Researcher: This site on a Polyporaceae thioredoxin puts an exposed tryptophan, a cluster of acidic side chains and a stretch of open backbone close together. How can one nanobody satisfy all three?

The target sequence is: MVVKAISGIEEYHSIINSDKVVLVEFWAQWCGPCRVMSPVFENMSNGTNGIQFFKVNIDDEDAISGEIGVRSIPMFVAFQHGRKIDQFIGASPPGLETLIHKVKASA

The starting nanobody is: QVQLVESGGGLVQAEGSLRLSCLVSGDIFSSYPLGWYRQAPGKQREFVARIYKDGSTKYADSVRGRFTISKDNSKKTLYLQMGSLQPEDTAVYYCRLGSARLYWGQGTQVTVSS

In silico complex, binder last:
């Protein structure tokens, strides 16, 4: 499915409180490694059932990125019922694939 | 290592002006966006202004028209010209360099008295 952008802190809180696993990419337009990983994330969203995929542009959503404590991008965080359950930081398709398998197996 | 050092803060009366500077050590100054953020006591840090590699800028609504961000690549220095200052602008101001890793300065205090 298409990766939707989260807009605003209220929508963010609503999304991460989902019963389903929610996976969020934190990114920015100027981030070279994000250019590599955003298409990978989009592609994996089309091939993965049971997980909802979203993205947050850290330049547009300073409150969201501040709450989760983003220090490096791209950063991928899995949520369920409002809690962070796992994360992966960096531009590695195998690393992201591992995160997805881990959180899907645990769901 | 990359270090960011803010200066130029101080005490100023309402409607006054200040110019903040942020000196960046390291080779990546001109390659990534630079920005100013601020944090008032008891509040979350909030975005103020950003300047991108191509020179384009973005401002928070609360400061648009009063503040101007600029940079000098040869001096590796980011600037914030703050005009028409109000007590609500009182905060610690931080500069940020936005590579894949986010680098922050230590902050400089701006206090606007009424």
């Amino acid at each position: 499915m298409v990766v939707k952008a989260i807009s605003g802190i209220e929508e963010y809180h609503s999304i991460i409180n989902s019963d389903k696993v929610v996976l969020v990419e934190f990114w920015a337009q100027w981030c070279g490694p994000c250019r590599v990983m955003s298409p990978v994330f989009e592609n994996m969203s089309n091939g993965t059932n049971g997980i909802q995929f979203f993205k947050v542009n850290i330049d547009d959503e300073d409150a969201i990125s501040g709450e989760i404590g983003v220090r490096s991008i791209p950063m991928f965080v899995a949520f369920q019922h409002g809690r962070k359950i796992d994360q992966f930081i960096g531009a590695s398709p195998p690393g992201l694939e591992t995160l997805i398998h881990k959180v899907k197996a645990s769901a | 290592q990359v270090q960011l050092v803010e200066s130029g803060g101080g005490l100023v009366q309402a409607e006054g002006s200040l110019r903040l500077s942020c000196l960046v050590s390291g080779d990546i100054f001109s390659s990534y966006p630079l920005g100013w953020y601020r944090q008032a006591p008891g509040k979350q840090r909030e975005f103020v202004a950003r300047i991108y590699k191509d020179g384009s800028t973005k401002y928070a609504d609360s400061v648009r028209g009063r503040f101007t961000i600029s940079k000098d690549n040869s001096k590796k220095t980011l600037y914030l010209q703050m005009g028409s200052l109000q007590p609500e602008d009182t905060a610690v101001y931080y500069c940020r360099l936005g590579s894949a890793r986010l680098y922050w300065g230590q902050g400089t205090q701006v206090t606007v008295s009424s």

Modeller: Every structure here is computed, and every verdict on binding is a prediction from the modelled interface, with nothing measured. Numbering runs sequentially along each chain.

At the start, binder Pro33 and Tyr52 rest against target Trp30. Binder Arg50 and Arg96 form salt bridges with target Asp59, Lys58 pairs with target Asp60, and framework Tyr37 hydrogen-bonds to target Asp62. In CDR3, Ala100 and Leu102 bond backbone to backbone with target Ile73 and Arg71, respectively.

Researcher: Does G98Y leave the target bound more firmly than the starting design does?

Modeller: No, far less firmly, by prediction. Binder Gly98, in CDR3, only grazes target Trp30, and with tyrosine there is no reliable bound arrangement. The large ring may not fit, so the start remains the running best.

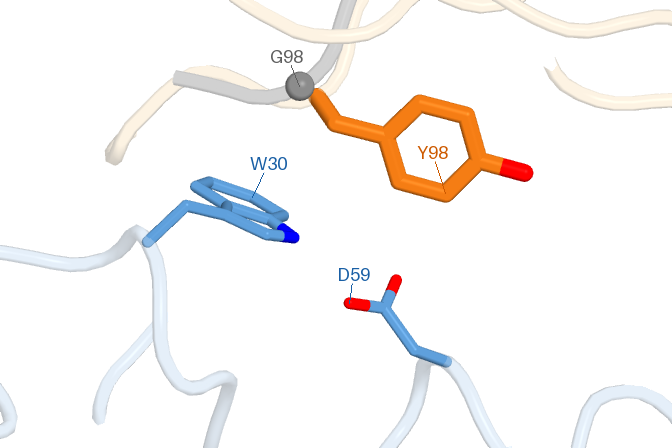
G98Y near target Trp30 and Asp59, with the old side chain gray, the new one orange and target residues blue. Dashes in these pictures mark polar contacts in a single prediction; the text goes by what most predictions agree on, which may be fewer bonds.

Researcher: If R101D+L102Y were the only difference from the running best, would binding stay the same?

Modeller: No, it is predicted to fall sharply. Binder Arg101 merely brushes target Arg71 and Ser72, but Leu102 nestles against target Trp30, Ile58, Val70 and Arg71. The candidate has no dependable pose. Disturbing that packing is a plausible cause, though the charge reversal could contribute.

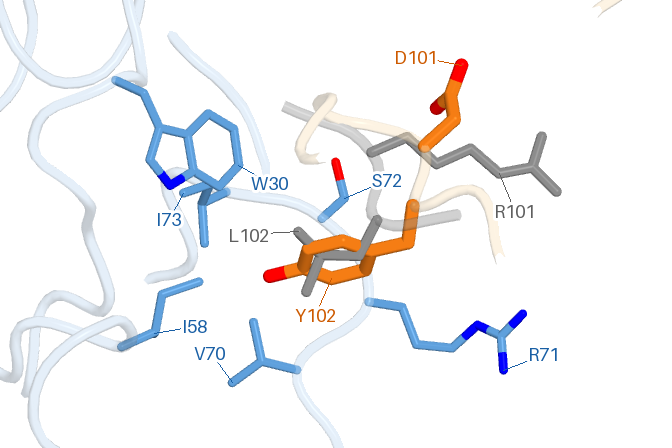
R101D+L102Y beside target Trp30, Ile58, Val70 and Arg71 to Ile73.

Researcher: Rate G98P as a modification to binding.

Modeller: Most likely very harmful. The model cannot place this candidate with confidence. Glycine allows backbone angles that proline forbids, so I suspect CDR3 loses the shape it needs beside target Trp30.

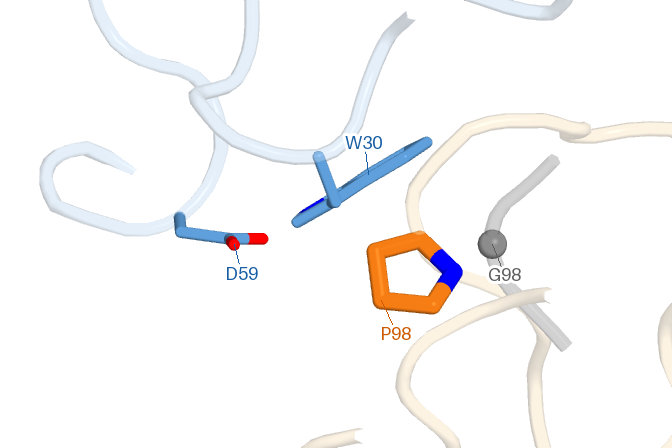
G98P laid onto the earlier design's pose, near target Trp30 and Asp59.

Researcher: For binding, is R50N an upgrade or a downgrade?

Modeller: A large predicted downgrade. Binder Arg50, in CDR2, lies against target Asp59 and forms a salt bridge with it. Asparagine is shorter and neutral, and no convincing complex emerges, which suggests that a positive charge reaching this aspartate matters.

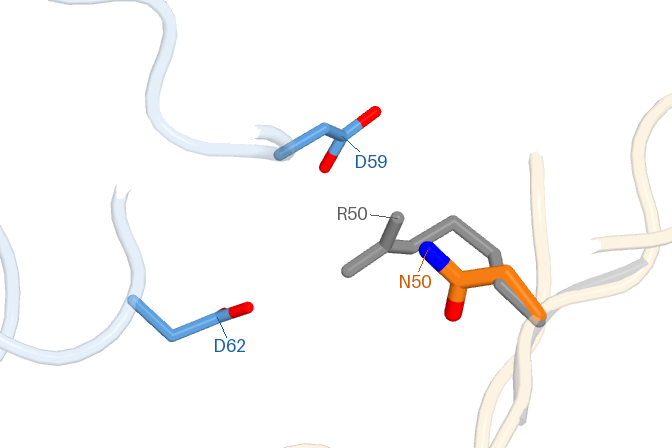
R50N laid onto the earlier design's pose, near target Asp59 and Asp62.

Researcher: Sort G98R+A100F into stronger binder, weaker binder or no change.

Modeller: A much weaker binder, in the model. Both mutations add bulk to CDR3, where Ala100 bonds to the backbone of target Ile73, and the pose becomes uncertain. Crowding is plausible, but I cannot assign it to either one.

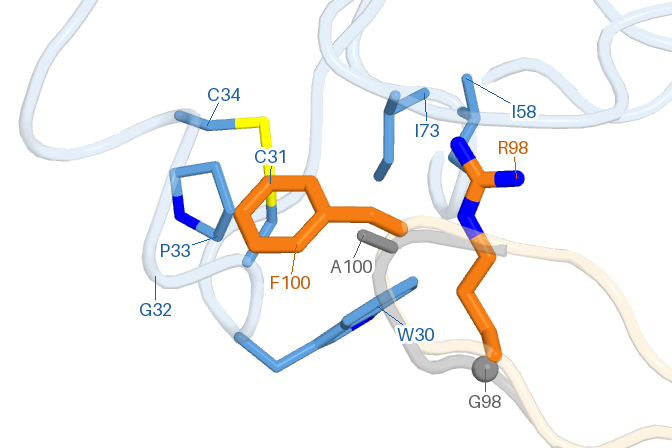
G98R+A100F laid onto the earlier design's pose, near target Trp30 to Cys34, Ile58 and Ile73.

Researcher: Does P33V+S99I hold the target more firmly than the running best?

Modeller: No, less firmly, as computed. Binder Val33, in CDR1, still leans on target Trp30, as the proline does. Binder Ser99 skims target Trp30 and Ile73, while Ile99 skims Trp30 and Cys31. Such similar contacts do not explain the loss.

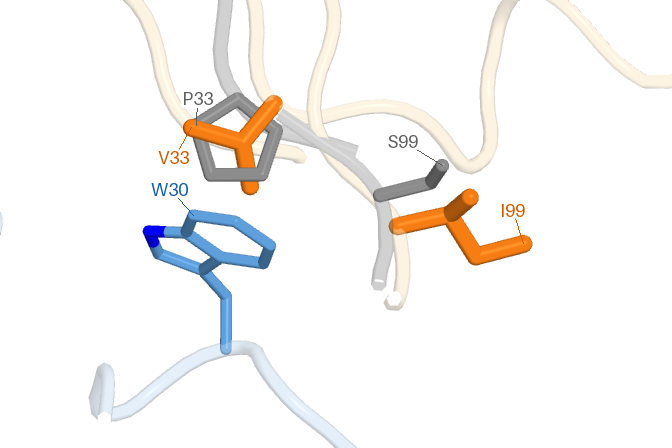
P33V+S99I beside target Trp30.

Researcher: With L102I as the only difference, would binding be unchanged?

Modeller: No, it is expected to decrease. Binder Ile102 keeps the backbone bond to target Arg71 and the packing on Val70 and Arg71, but loses Trp30 and Ile58. Isoleucine branches closer to the backbone than leucine, so it apparently covers less of this hydrophobic patch despite being the same size.

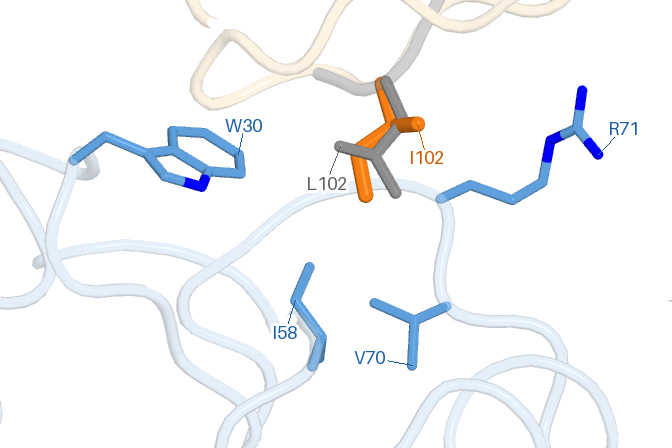
L102I beside target Trp30, Ile58, Val70 and Arg71.

Researcher: How would you rate L102F?

Modeller: Harmful, most likely. Phenylalanine is also hydrophobic, yet it gives no trustworthy pose to replace leucine's fit among target Trp30, Ile58 and Val70. I infer that shape matters here as well as greasiness.

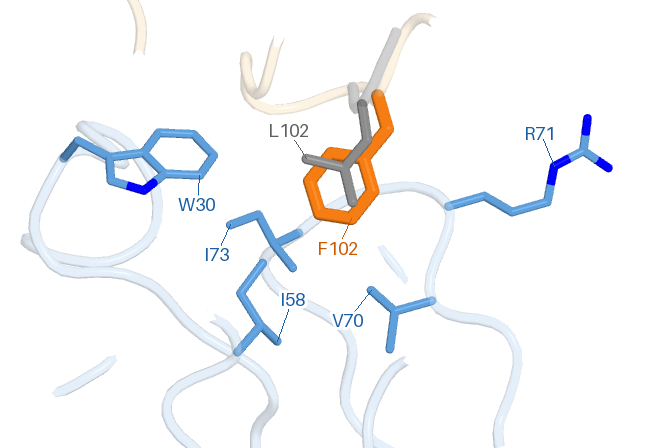
L102F beside target Trp30, Ile58, Val70, Arg71 and Ile73.

Researcher: Is Y32Q+L102V an upgrade or a downgrade?

Modeller: A steep downgrade in the prediction, with no settled complex. Binder Tyr32 has no steady contact with the target, which points suspicion at the shorter side chain at 102. Still, Tyr32 could support CDR1, and the effects cannot be separated.

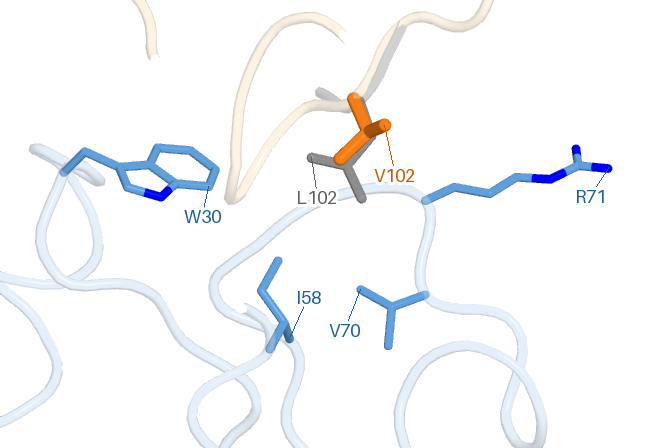
L102V from this pair, laid onto the earlier design's pose near target Trp30, Ile58, Val70 and Arg71.

Researcher: Where does G98A belong: stronger, weaker or no change?

Modeller: Weaker, the model predicts. Binder Ala98 presses on target Trp30, which glycine hardly reaches, and binder Ala100 gains a backbone hydrogen bond to target Ser72. Those gains leave the decline unexplained, and they show that added contacts need not mean a better design.

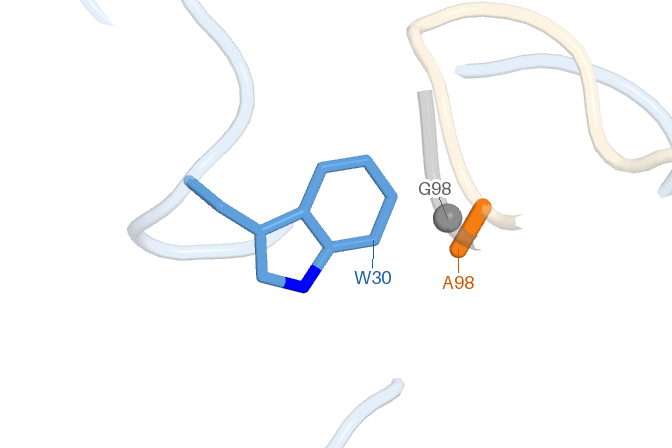
G98A beside target Trp30.

Researcher: Is the target bound more firmly with A100P+R101K?

Modeller: Yes, more firmly, by prediction, and this becomes the running best. Binder Pro100 preserves the backbone bond to target Ile73 and adds packing against the target's Cys31 and Pro33. Its ring may also stiffen CDR3. Binder Lys101, like the arginine, only brushes target Arg71 and Ser72. The contacts point toward the proline, but neither mutation is seen alone.

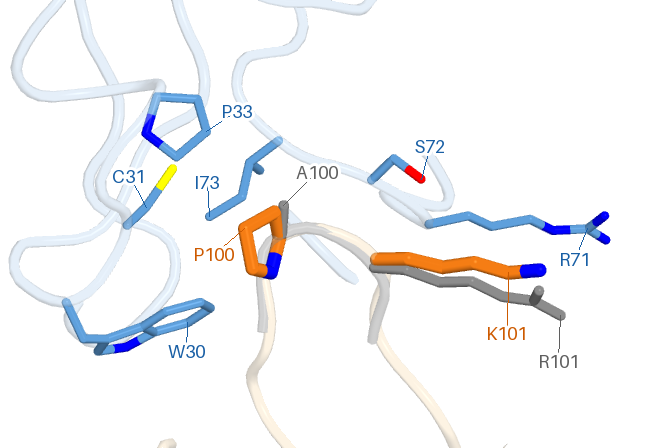
A100P+R101K beside target Trp30, Cys31, Pro33 and Arg71 to Ile73.

Researcher: If P33N+L102E were added to that, would binding remain the same?

Modeller: No, computed binding drops a long way, and no credible pose remains. Binder Pro33 and Leu102 both offer nonpolar surface to target Trp30. An amide and a carboxylate would be costly to strip of water there, so either could be responsible.

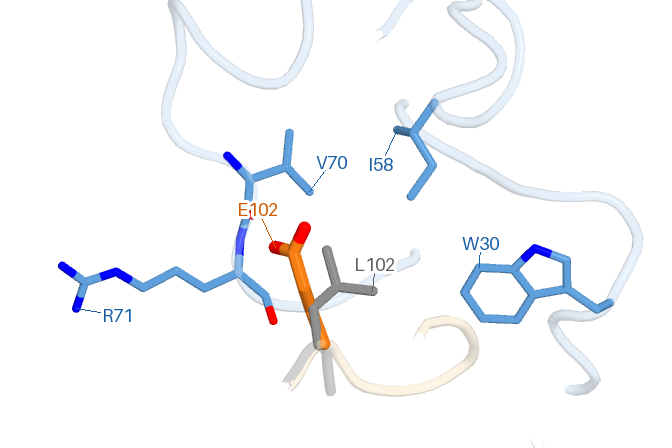
L102E from this pair, laid onto the earlier design's pose near target Trp30, Ile58, Val70 and Arg71.

Researcher: What rating does G98D get?

Modeller: Beneficial, most likely, and it joins A100P+R101K in the running best. Binder Asp98 packs against target Trp30, where glycine barely reaches. It also sits near the like charge of target Asp59, and binder Arg96 loses its salt bridge to that residue. Meanwhile, binder Tyr52 gains packing and a hydrogen bond with Asp59, and Lys58 bonds to its backbone.

The rearranged CDR2 contacts may outweigh the repulsion. Touching Trp30 seems insufficient, since alanine does that too, although in the starting design.

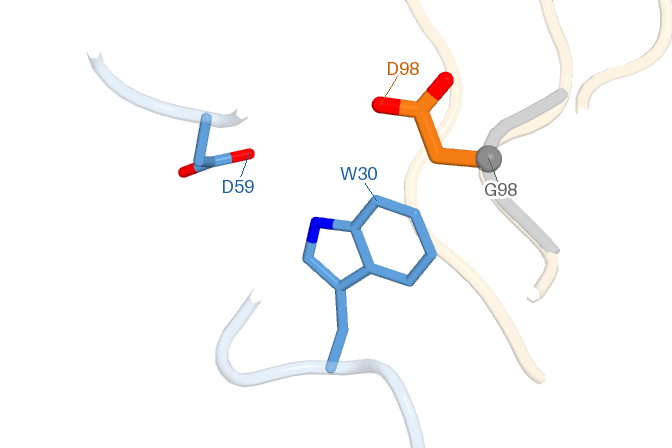
G98D beside target Trp30 and Asp59.

Researcher: Would K101E be an upgrade or a downgrade?

Modeller: A predicted downgrade. Binder Glu101 stays as loosely engaged with target Arg71 and Ser72 as the lysine, so the opposite charge earns no salt bridge. Binder Pro100 also loses its packing on target Cys31, suggesting that position 101 influences how its neighbour sits.

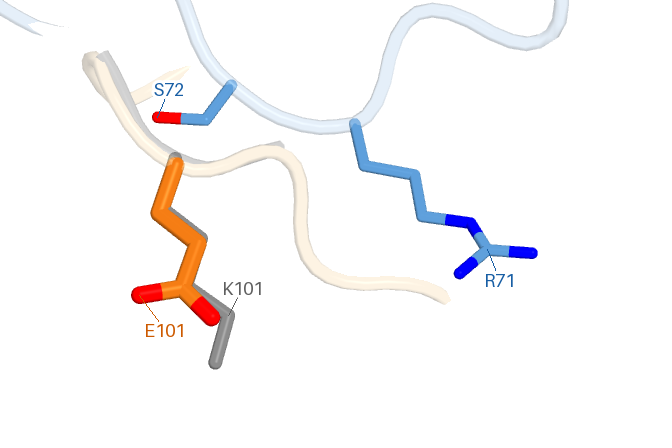
K101E beside target Arg71 and Ser72.

Researcher: Sort P33M+L102Q into stronger, weaker or no change.

Modeller: Much weaker, as modelled, with no clear binding mode. Methionine replaces the binder's compact ring against target Trp30 with a flexible chain. Glutamine brings a polar group to where Leu102 meets target Ile58, Val70 and Arg71. Either could spoil the fit.

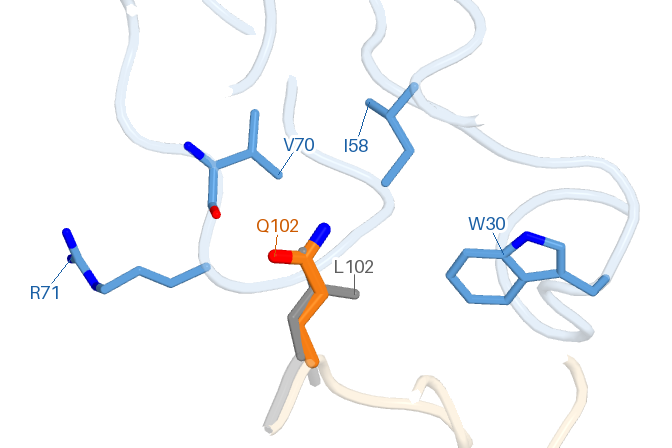
L102Q from this pair, laid onto the earlier design's pose near target Trp30, Ile58, Val70 and Arg71.

Researcher: Does R50K grip the target more firmly than the running best?

Modeller: Yes, it is predicted to, and the mutation is carried forward. By now binder Arg50 forms salt bridges with target Asp59 and Asp62, packs on Asp59 and bonds to its backbone. Lys50 retains only the salt bridge to Asp59, so the contacts do not account for the gain. Taken with the asparagine result, it suggests that the charge matters more than arginine's wider network.

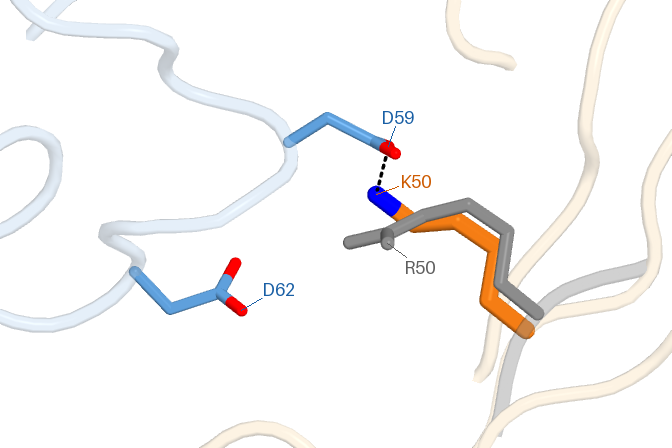
R50K beside target Asp59 and Asp62.

Researcher: Would binding stay the same with S99P alone added?

Modeller: No, a large decrease is expected, and the pose is no longer reliable. Binder Ser99 scarcely touches target Trp30, so little direct contact is at stake. A proline immediately before Pro100 may force CDR3 away from its backbone pairing with the target.

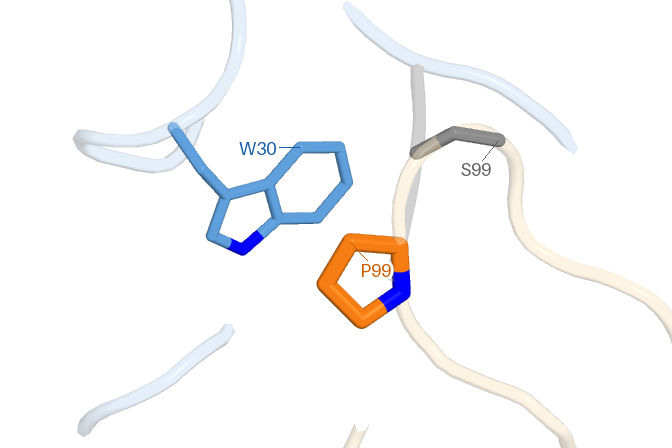
S99P laid onto the earlier design's pose, near target Trp30.

Researcher: Rate Y52R for its effect on binding.

Modeller: Very harmful, most likely. Binder Arg52 makes a salt bridge with target Asp59, replacing tyrosine's hydrogen bond and packing. However, binder Tyr37 loses its bond to target Asp62, and Lys58 its bond to the Asp59 backbone. Binder Tyr32, Tyr37 and Gln44 now lie against target Trp30, Gly66 and Glu67, respectively. The nanobody appears to shift, giving up a better arrangement as it gains the charge pair.

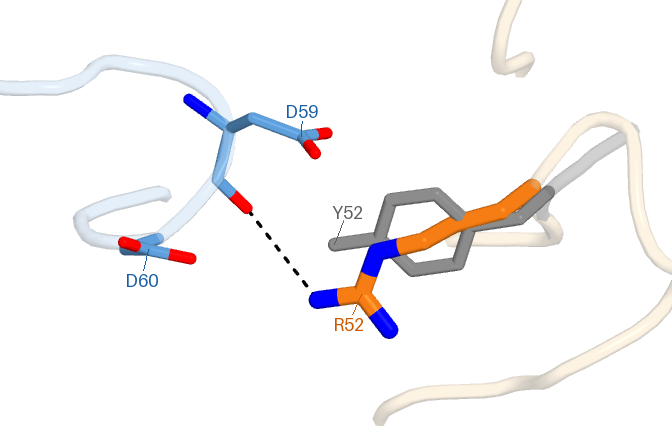
Y52R near target Asp59 and Asp60, with the old binder laid onto the new pose.

Researcher: Is K50I+L102R an upgrade or a downgrade?

Modeller: A severe downgrade by prediction, with no convincing pose. Binder Ile50 cannot form a salt bridge with target Asp59, and Arg102 brings charge to the patch around target Ile58 and Val70. Both look mismatched, though their shares of the loss are unknown.

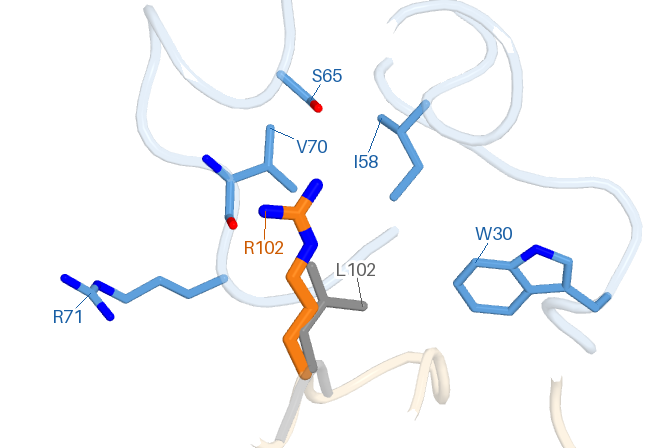
L102R from this pair, laid onto the earlier design's pose near target Trp30, Ile58, Ser65, Val70 and Arg71.

Researcher: Which design comes out best overall?

Modeller: The one carrying R50K+G98D+A100P+R101K. It is predicted to bind far better than the start, and its interface is modelled with confidence.

Its sequence is: QVQLVESGGGLVQAEGSLRLSCLVSGDIFSSYPLGWYRQAPGKQREFVAKIYKDGSTKYADSVRGRFTISKDNSKKTLYLQMGSLQPEDTAVYYCRLDSPKLYWGQGTQVTVSS

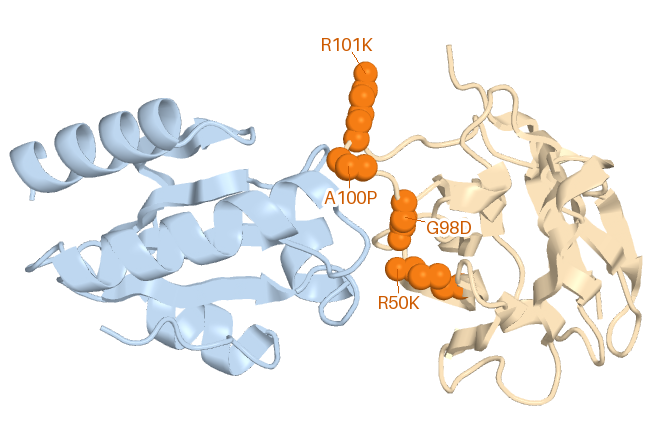
The whole final complex, with the target pale blue, the binder pale orange and side chains that differ from the start as orange spheres.

Researcher: So what does this target want from a binder?

Modeller: The predictions favor a closely fitted CDR3. Leucine at binder position 102 covers target Ile58, Val70 and Arg71, and every candidate replacing it fares worse. Proline at 100, introduced alongside Lys101, meets the target's Cys31 and Pro33. Positions 100 and 102 also pair with the backbone of target Ile73 and Arg71. Against target Trp30, the favored design keeps the binder's Pro33 and has aspartate at 98.

On the acidic side, the predictions favor a positive charge at binder position 50, preferably lysine, with Tyr52 and Lys58 hydrogen-bonding to target Asp59. Framework Tyr37 and Phe47 meet target Asp62.

They argue against tyrosine, proline or alanine at 98, proline at 99, glutamate at 101, loss of the charge at 50 and arginine at 52. An extra contact or salt bridge is worth pursuing only if the surrounding interface still fits in the model.